# Reshaping a minibinder against a nitroreductase

Our target is a nitroreductase from Actinomycetes.

Target sequence: MVVADYGGARYLVSMLGENANWVRNVRAADGRAVLRRRGIEHVHLEEVAAPERAPILRRYLEIAPGARPHFPVDMRSPLTEYERIASLYPVFRVVDNG

Starting binder: PPPALRHLSPAQREAVAELRERGFTDEELDEIYRRNPNARILGFAYEDDGDPDDYLLALPDLQ

Structure prediction before any mutation:
């Protein structure tokens, strides 16, 4: 599981788009979730609106090389190209529930 | 068993069994159900090239 750090926050990205099972499950749970990455974190996953995704998606491709073939843009593409495709890739902000 | 694991529904018991197979400890499961006593747990692997032992669990309420 890749967690993208951007602007002092953490994000999860669906490289498979809207059809990923984990995205459906998170939406059905209204963002109530647990991350397990060496221990457990109780979190709220807040979906990021499409206009706000572009810089997060570019950061995600920097740190997730296996995701790069799933995107029609690359790390050299300007943010305007990320903005054009942002609605295809769900992004969730990880909010700590204490 | 730990306190939060004593009163699980049949569906929650199936989820616990699957999560134990994936290496969740009783202490982790007890905390999850203590904080989310009515949850159905939808466990899944995250769909990228990250660590396959990392999990994201979605916790909808029982319906």
């Amino acid at each position: 599981m890749v967690v993208a750090d951007y602007g002092g926050a953490r994000y999860l990205v669906s490289m498979l788009g809207e059809n990923a099972n984990w995205v459906r499950n998170v939406r059905a749970a209204d963002g109530r979730a647990v991350l397990r990455r060496r221990g457990i974190e109780h979190v709220h996953l807040e979906e990021v609106a499409a206009p706000e995704r572009a810089p997060i998606l570019r950061r995600y491709l920097e740190i997730a090389p296996g995701a790069r073939p799933h995107f029609p843009v690359d790390m050299r593409s300007p943010l305007t190209e990320y903005e054009r495709i942002a609605s295809l890739y769900p992004v969730f902000r990880v909010v700590d529930n204490g | 068993p730990p306190p939060a694991l004593r009163h699980l529904s049949p569906a929650q018991r199936e989820a616990v069994a699957e999560l134990r197979e994936r290496g969740f400890t009783d202490e982790e499961l007890d905390e999850i159900y203590r904080r989310n006593p009515n949850a159905r747990i939808l466990g899944f692997a995250y769909e990228d090239d990250g660590d396959p032992d990392d999990y994201l669990l979605a916790l909808p309420d029982l319906q």

Every structure and outcome here is a computed prediction, not a measurement.

## The second helix and the strands

We begin with R35N, in the binder's second helix, and it ranks about level with the start. The arginine rests against target H42 and hydrogen-bonds to the backbone of target N97. Asparagine keeps only the H42 contact, so that bond seems dispensable. The starting design remains our parent sequence, the best so far.

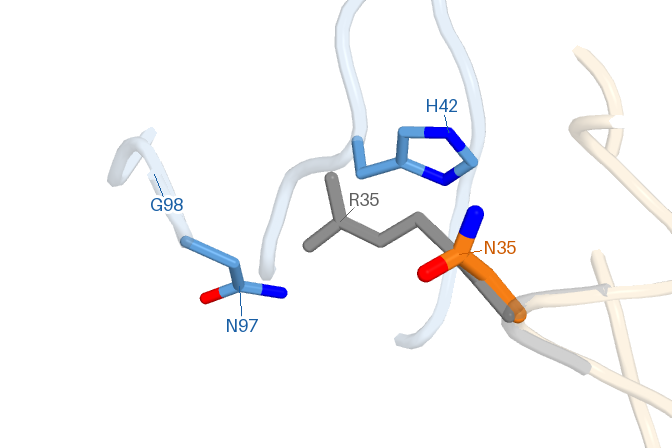
Here is R35N, old side chain gray and new orange, with target H42, N97 and G98 in blue. Dashes in these pictures mark polar contacts in a single prediction; the text follows the consensus of the predictions, so the two can differ.

Next, F44Y with L59Y ranks worse. In the first strand, F44 lies against target W22 and N25, contacts that tyrosine loses. Binder Y59 keeps its backbone bond to target R32 and adds a hydrogen bond to H42, so I suspect the loss at 44, though the pair cannot settle that.

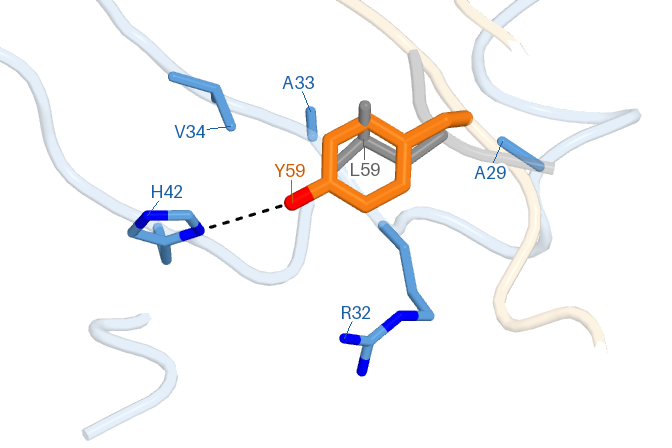
L59Y is shown with target R32, A33, V34 and H42.

E28L with D54E ranks far worse. In the parent sequence, helix residue E28 forms a salt bridge with target R36, and loop residue D54 touches target M1 and R37. Leucine cannot supply that charge pairing, but the variant cannot be placed reliably, leaving the cause open.

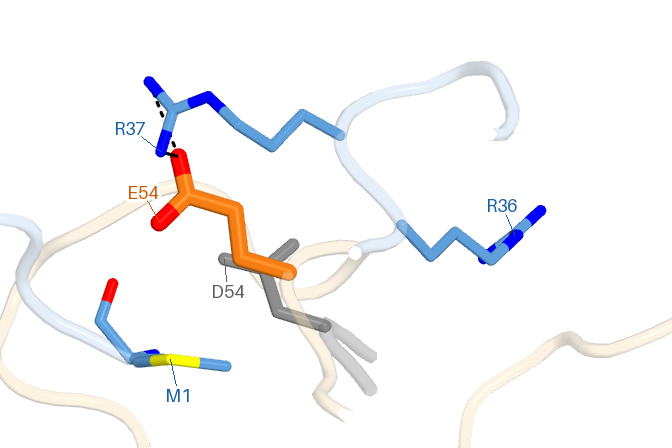
D54E appears beside target M1, R36 and R37.

With F24L and L57R, the design again ranks far worse. Binder F24 normally leans on target R36, while L57, in the second strand, meets target V34 through both backbone and side chain. A charge may suit that nonpolar neighbor poorly, but this placement is also too uncertain to interpret.

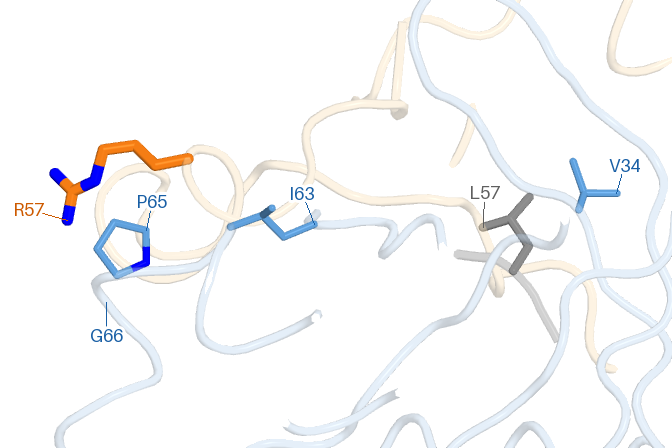
L57R is overlaid on the parent's pose, near target V34, I63, P65 and G66.

Now take F24Y with R35T, which also ranks far worse. Tyrosine preserves the contact with target R36, but the short, branched threonine only grazes target H42, and binder I32 loses target V34. The helix may be less well seated, although the added hydroxyl at 24 could contribute.

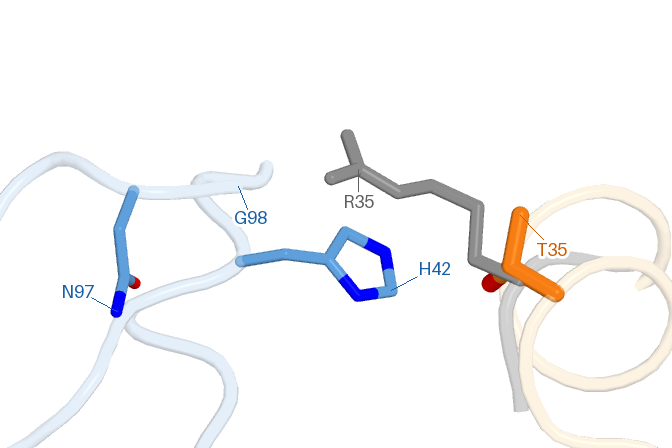
R35T is drawn with target H42, N97 and G98.

## Around target R32, I40 and H42

E31R with D61P ranks better and becomes the parent sequence. Helix position 31 touches target I40 with either side chain. Near the binder's tail, proline gives up a salt bridge to target R32, while binder N36 gains a hydrogen bond to that arginine and binder Y55 settles against target R36. We cannot divide the credit from this round.

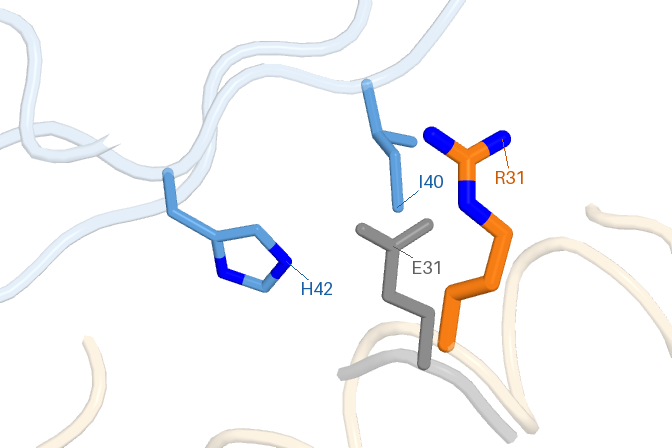
E31R sits beside target I40 and H42.

Combining N36V and L59V gives a design that ranks worse. Binder V59 retains the backbone bond to target R32. At loop position 36, however, valine has no polar side chain to offer R32 and touches target H42 instead, plausibly a poor exchange.

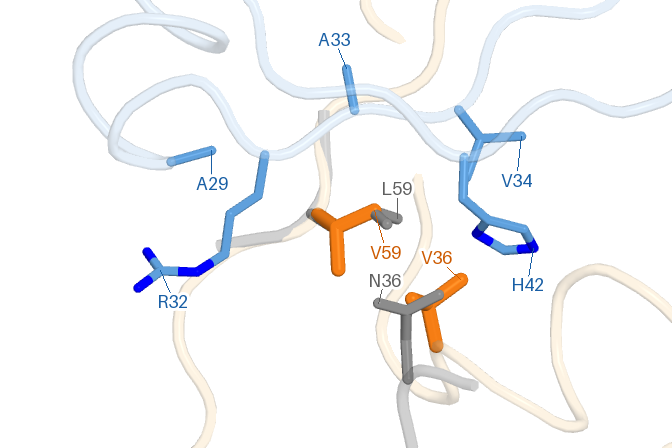
L59V and N36V appear with target R32, A33, V34 and H42.

Then comes R31E with L42V, which ranks better, so we carry both forward. The restored glutamate leaves target I40 to lie against H42, whose ring can donate a hydrogen bond to a carboxylate, and such a bond forms. In the binder's first strand, the smaller V42 still reaches target N25. Either substitution could be helping.

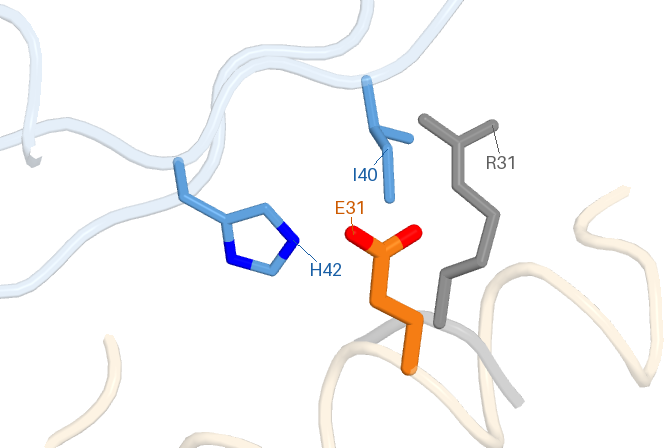
R31E is shown near target I40 and H42.

## The strand edge and its surroundings

D53S together with A58M ranks far worse. Loop position 53 only brushes target R36 either way. In the second strand, A58 fits against target N25 and V26; methionine extends to W22 as well, while binder F44 loses target N21 and N25. My reading is that the longer side chain crowds this patch.

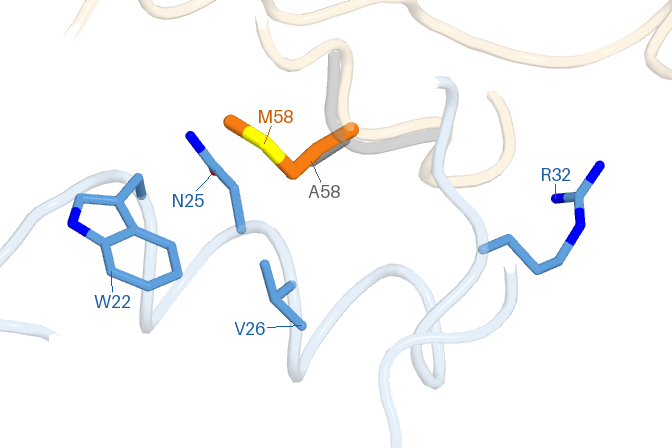
A58M is drawn among target W22, N25, V26 and R32.

The pair G23E and G50E ranks far worse too. Position 23 keeps its backbone bond to target R36, but position 50 loses its faint touch on target M1 and V2, and binder D48 lets go of target V2 and Y60. These loops may need backbone angles that glycine adopts more easily.

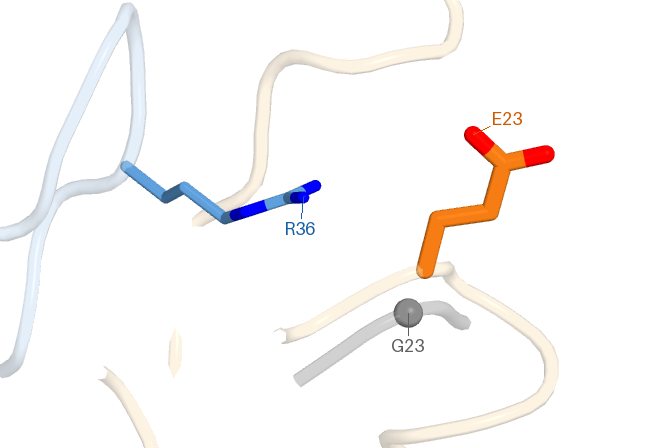
G23E appears next to target R36.

On its own, R35A ranks far worse. Alanine scarcely reaches target H42 and cannot replace arginine's bond to the N97 backbone; binder E31 also stops resting against H42. Recall that asparagine, in an earlier parent sequence, kept H42 at no evident cost. Reaching that histidine therefore seems more important than carrying a positive charge.

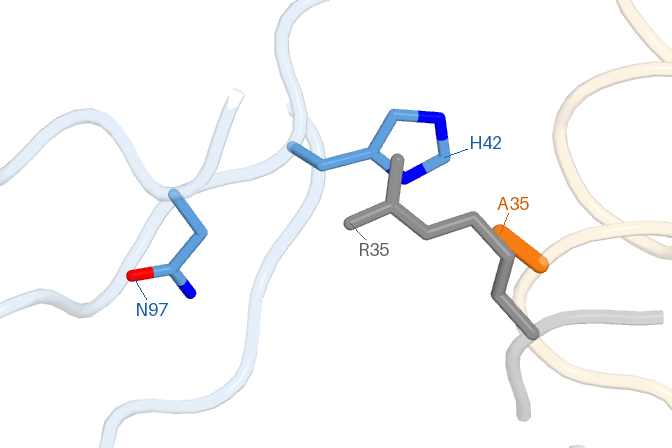
R35A is shown with target H42 and N97.

When we combine L56S and L59A, the result ranks far worse. The leucines cover target W22 and target R32 and A33, respectively. Serine makes only glancing contact, alanine holds none consistently, and the binder docks differently. Nonpolar bulk along this stretch probably helps position the strand.

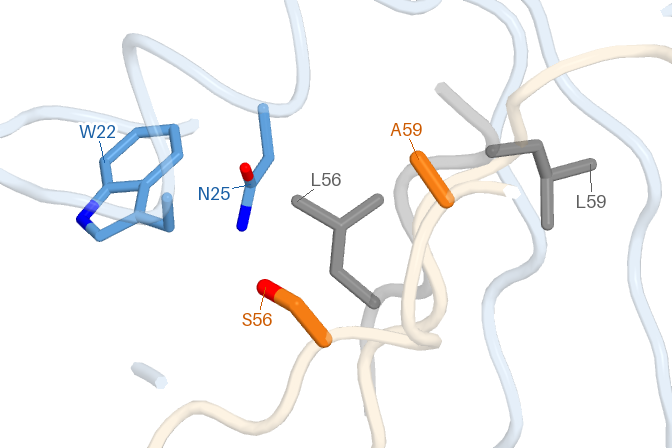
L56S and L59A appear with target W22 and N25, the parent overlaid on the variant's pose.

E31L plus D48L likewise ranks far worse. Binder E31 loses its hydrogen bond to target H42, and loop residue D48 loses its bonds to target Y60 and the V2 backbone. Neither leucine finds a firm substitute contact, suggesting that these sites reward hydrogen-bond acceptors over greasy surface.

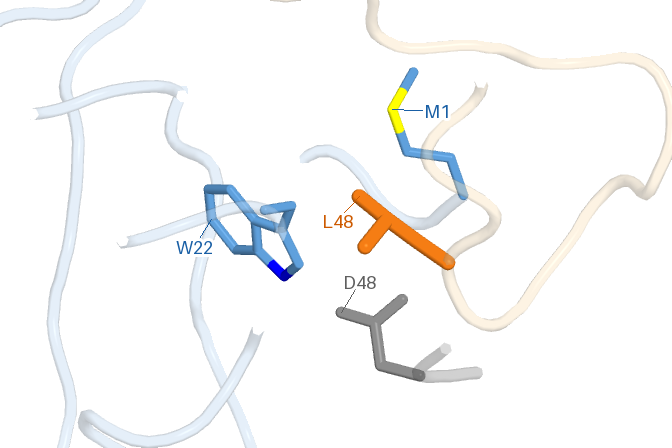
D48L is drawn near target M1 and W22, with the parent superimposed on the variant.

Now E31R alone ranks worse. Arginine trades the hydrogen bond with target H42 for contact with I40, and the return of binder E28's salt bridge to target R36 does not compensate. This isolates a preference for glutamate here, and hints that D61P drove the earlier gain it shared with E31R.

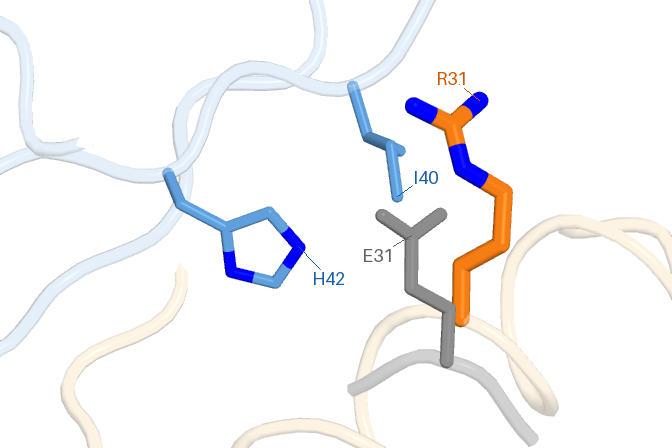
Target I40 and H42 accompany E31R.

## The loops and the tail

G23E paired with F24D ranks far worse. The binder loop loses both its backbone bond to target R36 and the phenyl ring that lay against it. Since E23 kept that bond when F24 was present, I infer that the ring helps hold this loop in place.

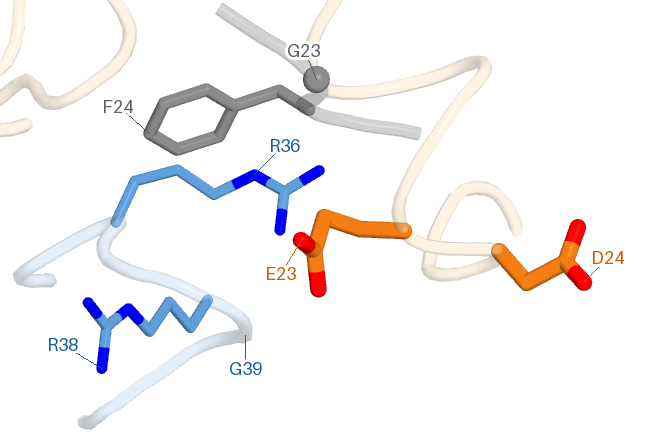
G23E and F24D appear by target R36, R38 and G39, with the parent overlaid on the variant.

L59V with P60A ranks worse. Valine preserves the contacts with target R32 and A33, but alanine touches only target A29, where proline also reaches A28. Farther away, binder F44 loses target N21 and W22. Proline's rigid ring may help set the tail, though valine could share the blame.

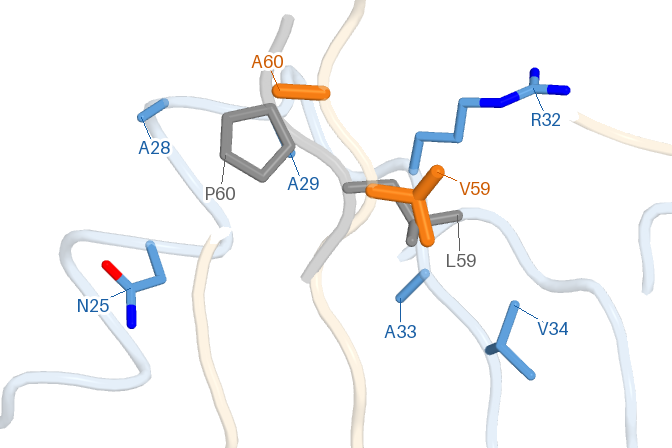
L59V and P60A are shown with target A28, A29, R32 and A33.

The single substitution Y46F ranks better, giving us a new parent sequence. This loop ring stays against target M1 and W22, while removing its hydroxyl removes a hydrogen bond to the backbone of target V13. Perhaps that bond does not repay the cost of taking a polar group out of water; the contacts alone do not explain the gain.

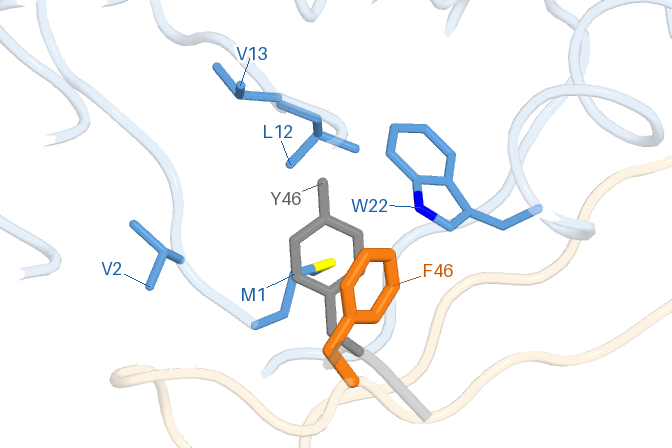
Y46F is drawn among target M1, V2, V13 and W22.

L59V with P60L ranks far worse. The binder slips: L60 takes over the backbone bond to target R32 and leaves A28 and A29, while binder V59 moves onto target N25 and V26. Unlike proline, leucine has a backbone NH to donate, which may permit this shifted strand pairing.

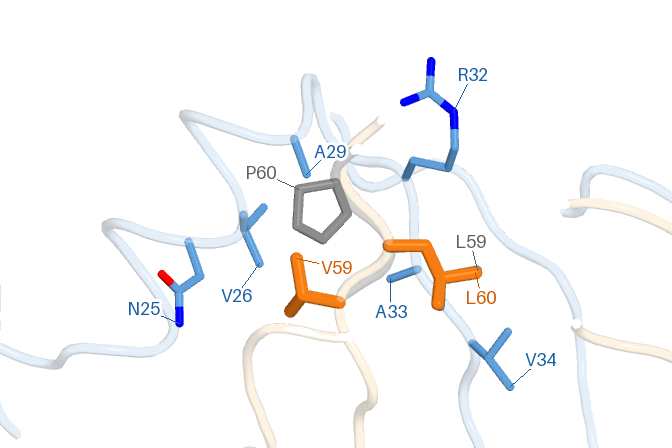
L59V and P60L appear with target N25, V26, R32 and V34, the parent laid onto the variant's pose.

## The whole interface

The best design carries L42V, Y46F and D61P, with position 31 back at glutamate. It ranks far better than the start, and its interface is predicted with confidence.

Final binder: PPPALRHLSPAQREAVAELRERGFTDEELDEIYRRNPNARIVGFAFEDDGDPDDYLLALPPLQ

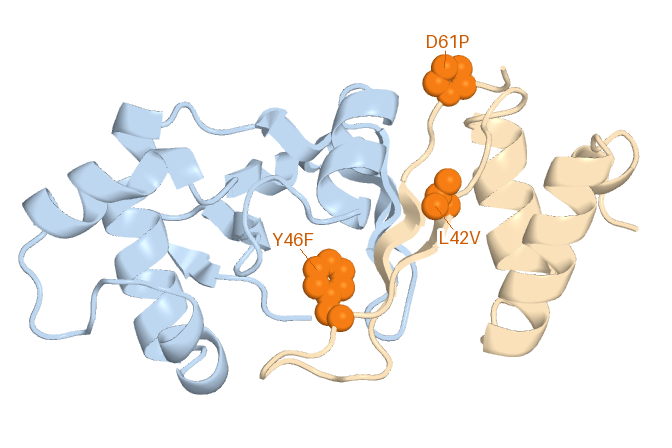
The final complex shows the target in pale blue, the binder in pale orange, and side chains changed from the start as orange spheres.

So what does this target want? The predictions favor backbone pairing from binder Y55, L57 and L59 to target R36, V34 and R32, with leucines at 56, 57 and 59, a small alanine at 58 and proline at 60. They favor plain phenyl rings at binder 44 and 46 against target W22, and aspartate at 48 to bond with the target's N-terminal backbone.

Along the binder's helix, they favor glutamate at 31 and a side chain at 35 that reaches target H42, as arginine and asparagine do. Binder G23, F24 and E28 surround target R36 with a backbone bond, a ring and a negative charge.

The predictions argue against alanine at 35 and, less certainly because these substitutions come in pairs, against bulk at 58, leucines in place of the interface acids, and replacing the loop glycines or P60.